Tuning a minibinder against an Hsp20/alpha crystallin family protein

The target is an Hsp20/alpha crystallin family protein from Halobacteria.

Target sequence: MQTPHQLRSAADEQEDVTITQREHEGETEVIVDFGPGVEASIDTVGDTAIVVAGDHQLEFEVPEGATEVTTNDGMLIIRG

Starting binder: SEEEARYLRLFRILSALKPEMRTRLFRRFARSPEKFREFLEALAGMGEYVRRDPEYARRFLELFGIFMRALAEEIRRRASQ

Folding the sequences together gives this model.
Amino acid sequence: MQTPHQLRSAADEQEDVTITQREHEGETEVIVDFGPGVEASIDTVGDTAIVVAGDHQLEFEVPEGATEVTTNDGMLIIRG
Amino acid sequence: SEEEARYLRLFRILSALKPEMRTRLFRRFARSPEKFREFLEALAGMGEYVRRDPEYARRFLELFGIFMRALAEEIRRRASQ
Repeated sequence: MQTPHQLRSAADEQEDVTITQREHEGETEVIVDFGPGVEASIDTVGDTAIVVAGDHQLEFEVPEGATEVTTNDGMLIIRG
Repeated sequence: SEEEARYLRLFRILSALKPEMRTRLFRRFARSPEKFREFLEALAGMGEYVRRDPEYARRFLELFGIFMRALAEEIRRRASQ
């Protein structure tokens, strides 16, 4: 699973948005942190995910092989 | 209901989008046959539940109009190919 380009671009454009990619037990985990106190909302239409977190708004295609796309404590988490 | 909550969440997310992002997203949905079908189903579902709240119904018609405009643009673009 590869990190969506749209998420990497958002992290590059915004100082308070961080993205972490790590491998754990053969699974790739991508975590996007929108900053302290930010509530993140996500929904999908087909394979397109739509995220609103504070002033941040982005869409991305859910990566092939992703098994989970969720939000937790102001973070977007993609696993697969 | 769980279904109602899902569609109202999607409706609220789409309503909160900045105009530039909404236009880009809707054009993408209009361009792909698979995404178009999926978004039409989402629109139908949202429409079922938002009409119960007059405030939401007006916003839904606005979203629907924006999508129909994106679709018309894509149809014209395809006709020019």

Every structure and every effect on binding described here is computed, not measured.

The first mutant is A16->M + R24->K. Binder A16 makes a backbone hydrogen bond to target Q57, and binder R24 forms a salt bridge with target E59. Is binding diminished?

Prediction: No, it is about the same, and the starting design remains the current lead. M16 keeps the backbone bond and reaches target V52, while K24 preserves the charge and the bridge. The added hydrophobic contact brings no evident gain.

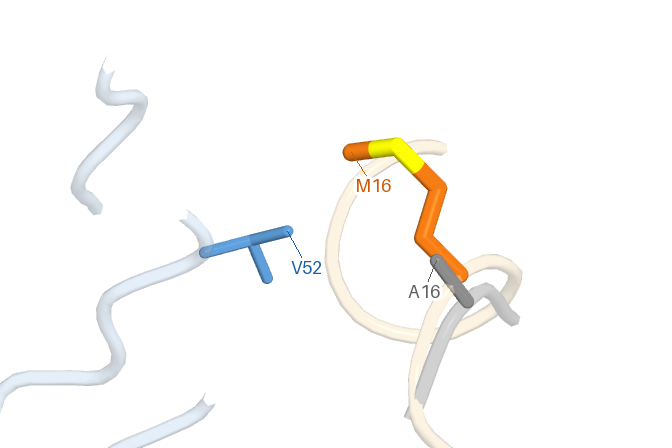
A16->M beside target V52, with the old side chain gray, the new one orange and target residues blue. Here and below, any dashes link polar atoms that lie close in one sampled model; a bond that most other predictions lack is treated as absent in the text.

Binder L17, in the loop between the first two helices, rests against target I50 and Q57. How does L17->A + R24->M, which also replaces a charged partner of target E59, compare with the current lead?

Prediction: It binds more weakly. A17 only grazes target Q57, and M24 lies against target E59 without pairing with its charge. Uncovering the hydrophobic target I50 is a plausible cost, though the lost bridge may contribute.

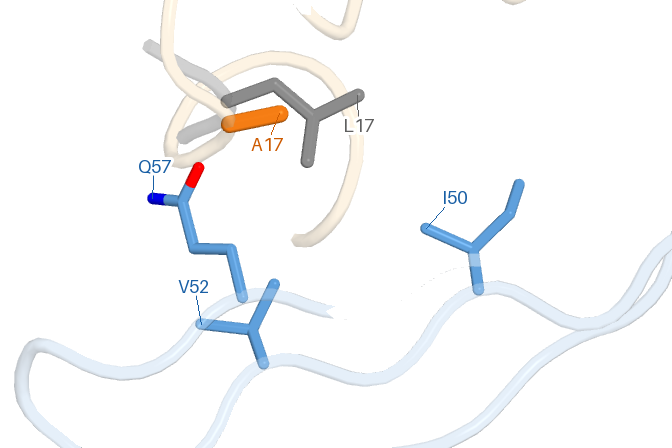
L17->A with target I50, V52 and Q57.

Binder K18 hydrogen-bonds to target Q57 and the backbone of target D55, while binder L25 sits against target I50 and E59. Does K18->R + L25->Q favor binding or disfavor it?

Prediction: It strongly disfavors it. R18 keeps the lysine's contacts and Q25 still meets target I50, but binder F29, E38 and F39 lose their packing against target T48, G46 and V45, respectively. A polar amide in this oily patch probably unsettles the surrounding fit.

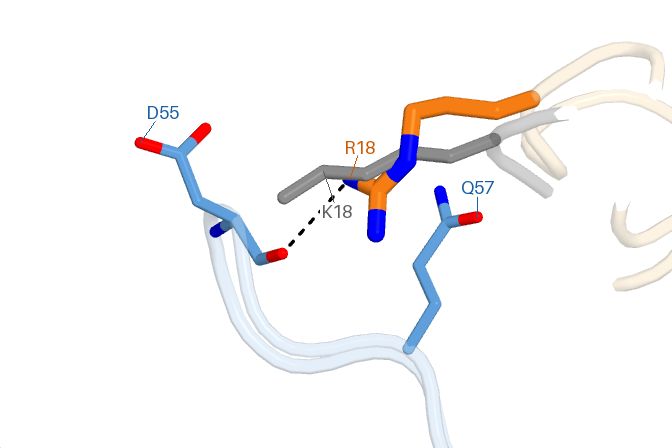
K18->R with target D55 and Q57.

K18->R + E38->A pairs the same loop change with one in the third helix, where binder E38 lies against target G46. Is binding diminished?

Prediction: No, it is enhanced, and this mutant becomes the current lead. R18 holds target D55 and Q57 as before, and A38 settles against target V45. Removing a negative charge near an acidic target may help, but neither change is tested alone.

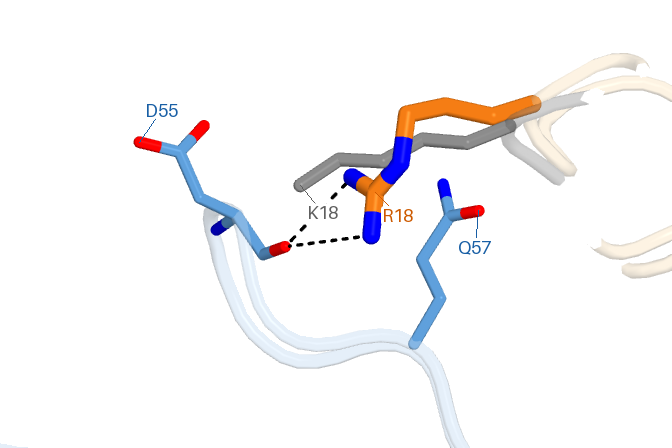
K18->R beside target D55 and Q57.

Binder L14 only brushes target I50, whereas binder L25 presses against target I50 and E59. How does L14->V + L25->Y bind compared with the current lead?

Prediction: Far more weakly, and the binder cannot be placed reliably on the target. Tyrosine may be too bulky for the space leucine fills, but there are no dependable contacts to confirm this.

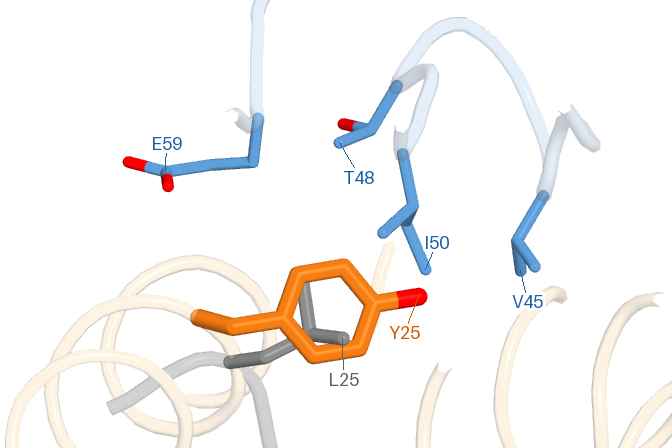
L25->Y with target V45, T48, I50 and E59.

L14->A + L17->F shortens the binder leucine at the fringe of target I50 and enlarges the one covering target I50 and Q57. Does this favor binding or disfavor it?

Prediction: It disfavors it. A14 has no lasting contact, and F17 lies on target I50 and V52 instead of Q57. Binder L10 loses its backbone bond to target D43, and binder R28 its bridge to target E59, suggesting that the ring shifts how the helices sit.

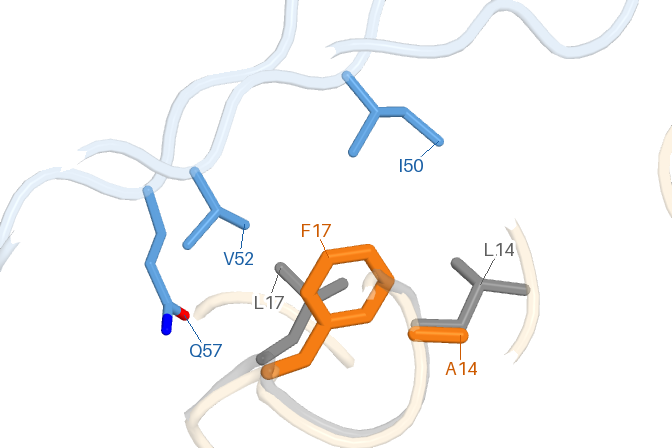
L17->F + L14->A with target I50, V52 and Q57.

Binder R18 engages target D55 and Q57, and binder F39 covers target V45. Is binding diminished in R18->Q + F39->V?

Prediction: Yes, greatly. Q18 retains only its backbone bond to target Q57. V39 scarcely reaches target V45, and binder A38 loses it too. Weakening two separate parts of the interface together may explain the size of the drop.

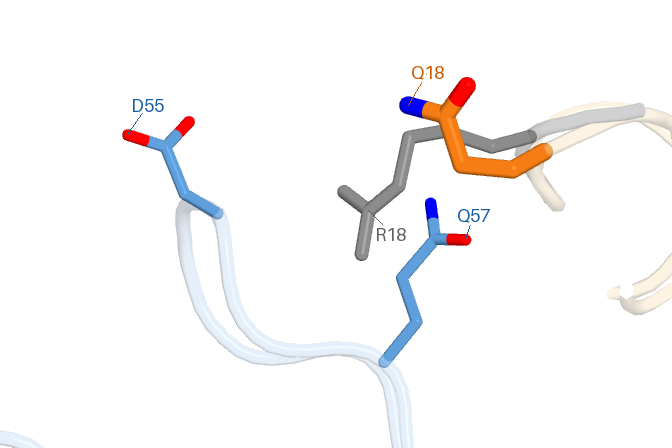
R18->Q with target D55 and Q57.

Binder R24 pairs with target E59, while binder E48 has no regular partner on the target. How does R24->G + E48->R compare with the current lead?

Prediction: It binds about as well, and the lead stands. Neither new residue makes a lasting contact, but binder R28 now leans on target E59. The bridge from position 24 seems dispensable, perhaps because R28 already answers that charge.

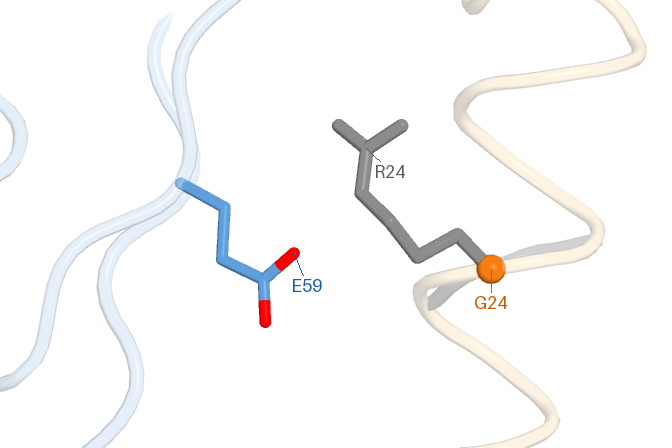
R24->G with target E59.

Binder I13 nestles among target S41, I42, D43 and I50, and binder R18 reaches the backbone of target D55. Does I13->L + R18->M favor binding or disfavor it?

Prediction: It disfavors it. L13 trades target D43 for V52, and binder R9 loses its salt bridge to target D43. M18 stays against target Q57, but its side chain cannot donate the hydrogen bond to target D55. Either polar loss could matter.

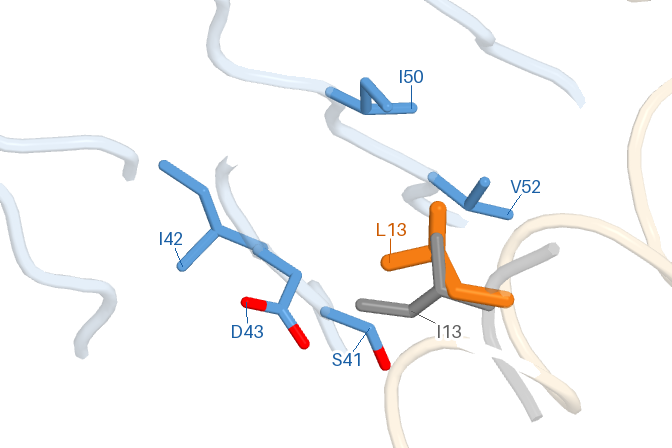
I13->L with target S41, I42, D43, I50 and V52.

Binder A16 bonds through its backbone to target Q57, and its neighbor L17 covers target I50 and Q57. Is binding diminished in A16->N + L17->S?

Prediction: Yes. Both new residues merely skim target Q57, and binder I13 slips off target D43 and I50. As with alanine earlier, a small residue at 17 probably leaves the hydrophobic surface poorly covered.

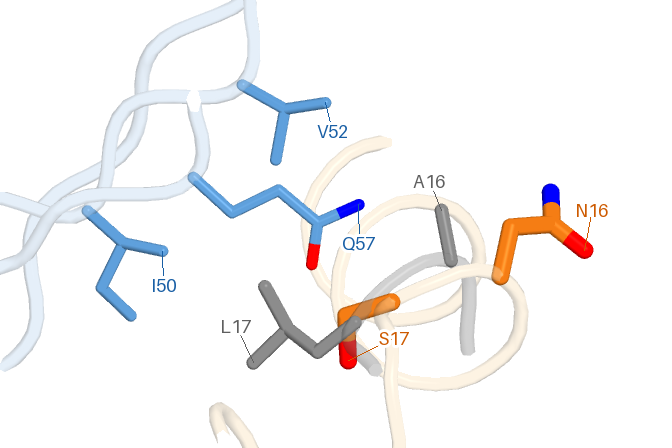
L17->S + A16->N with target I50, V52 and Q57.

A16->V + R24->P returns to the binder residues that bond to target Q57 and bridge to target E59. How does it bind compared with the current lead?

Prediction: Far more weakly, with no trustworthy arrangement of the complex. Since the mutant with glycine at 24 does without the bridge, the likelier problem is proline distorting the second helix. Valine, a poor helix former, may add strain at 16.

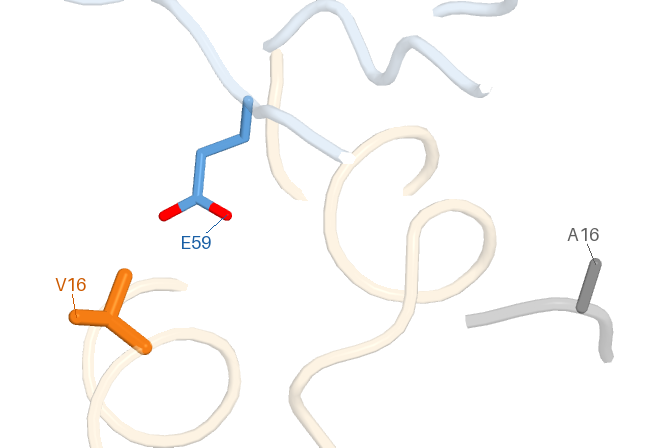
A16->V, laid onto the earlier design's pose, with target E59.

In the binder's first helix, E2 makes no lasting target contact and R6 only grazes target D43. Does E2->P + R6->H favor binding or disfavor it?

Prediction: It favors it, and this mutant becomes the current lead. H6 hydrogen-bonds to target D43, and binder R9 gains a bond to the backbone of target I42, while binder L10 loses its backbone bond to target D43. This rearranged network may suit the strand better. Proline is often comfortable at the start of a helix and could also contribute.

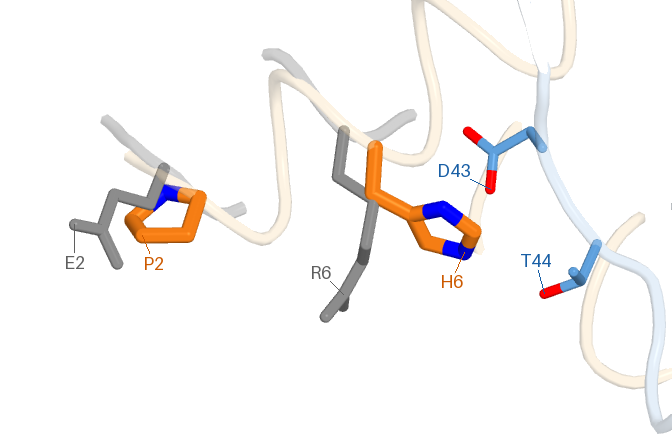
R6->H + E2->P with target D43 and T44.

Binder R18 holds target D55 and Q57, while binder K35 hydrogen-bonds to target T48 and pairs with target E61. Is binding diminished in R18->E + K35->G?

Prediction: Yes. E18 keeps only the backbone bond to target Q57, and G35 falls out of contact, although binder R28 picks up target E61. Losing positive charges and adding a negative one probably suits this acidic surface poorly.

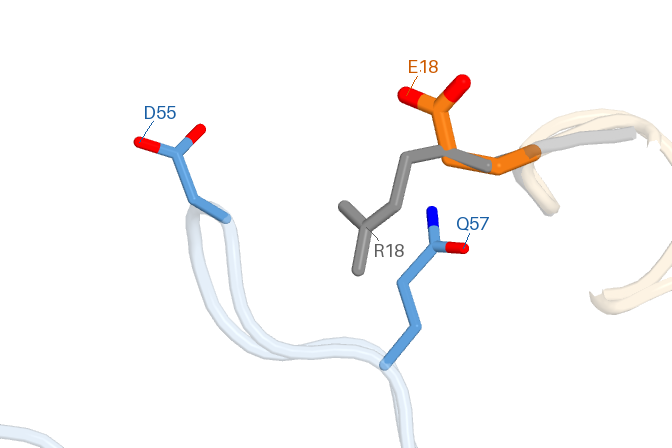
R18->E with target D55 and Q57.

H6->V + R18->G replaces the binder side chains that hydrogen-bond to target D43 and the backbone of target D55. How does it compare with the current lead?

Prediction: It binds more weakly. Both bonds vanish, as does the one from binder R9 to target I42. G18 still bonds to target Q57 through its backbone, and binder L10 regains its bond to target D43, but these apparently do not compensate.

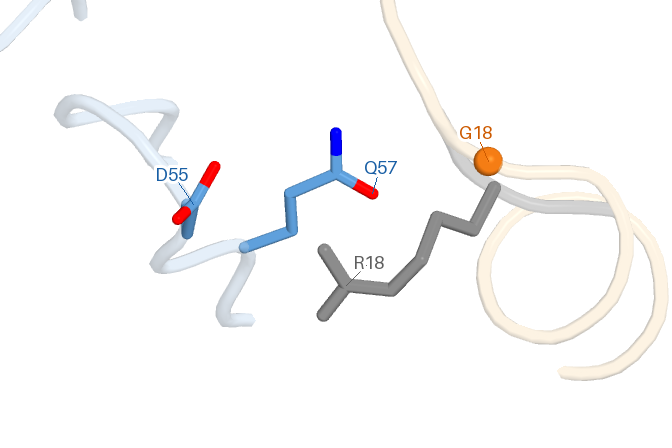
R18->G with target D55 and Q57.

Binder L10 lies against target D43 and V45, a helical turn from where binder H6 bonds to that same aspartate. Does H6->S + L10->Y favor binding or disfavor it?

Prediction: It strongly disfavors it, and no reliable binding position emerges. Tyrosine might push the helix off the target strand, and serine may be too short to replace histidine, but contacts cannot settle the cause.

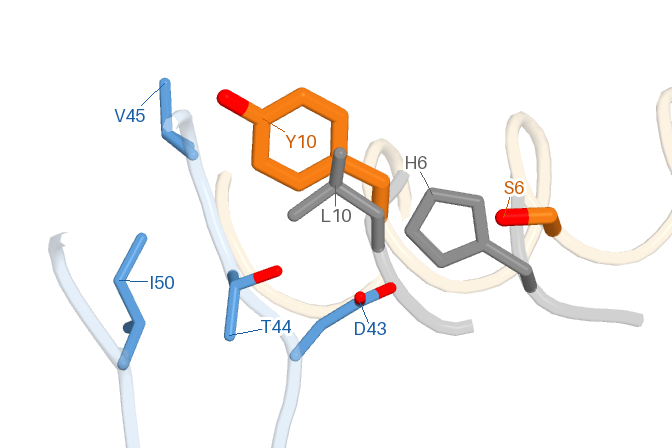
L10->Y + H6->S with target D43, T44, V45 and I50.

Binder H6 bonds to target D43, and binder M21 stretches along target Q57, L58 and E59. Is binding diminished in H6->R + M21->F?

Prediction: Yes. R6 forms a salt bridge with target D43 and bonds to the backbone of target T44, and F21 keeps methionine's partners. Binder R9 loses its bond to target I42 as binder L10 regains its own to target D43. These contacts do not clearly explain the decline, though a rigid ring may fit less well than flexible methionine.

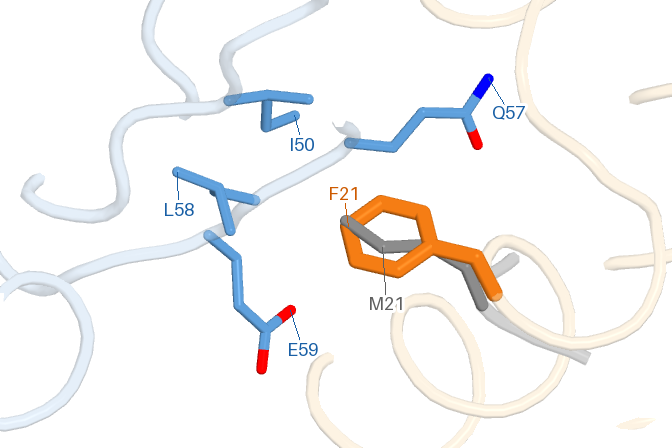
M21->F with target I50, Q57, L58 and E59.

The best design overall carries E2->P + R6->H + K18->R + E38->A. It is predicted to bind far better than the start, with a confidently modelled interface.

Final binder: SPEEAHYLRLFRILSALRPEMRTRLFRRFARSPEKFRAFLEALAGMGEYVRRDPEYARRFLELFGIFMRALAEEIRRRASQ

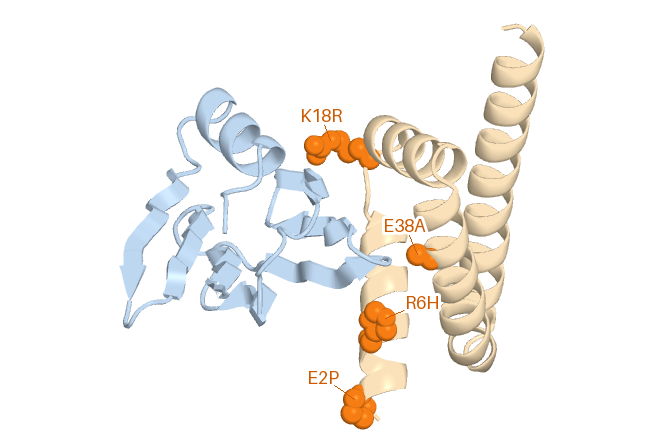
The final complex, with the target pale blue, the binder pale orange and side chains that differ from the start as orange spheres.

The predictions favor a binder that covers target V45, I50 and the adjoining strand surface with closely fitted hydrophobic side chains: binder L10, I13, L17, M21, L25, F29 and F39, with a small alanine at 38. Polar anchors surround this patch. Binder H6 and R9 engage target D43, binder R18 reaches the backbone of target D55, and binder R28 and K35 supply positive charges for target E59 and E61. Binder position 24 appears not to need its salt bridge.

Because the changes come in pairs, preferences at single positions remain inferences. Still, the predictions favor keeping leucine at binder position 17 over smaller or aromatic residues, and keeping positive side chains at 18 and 35. They argue against aromatic rings at 10, 21 and 25, glutamine at 25, a smaller residue at 39, and proline within the second helix.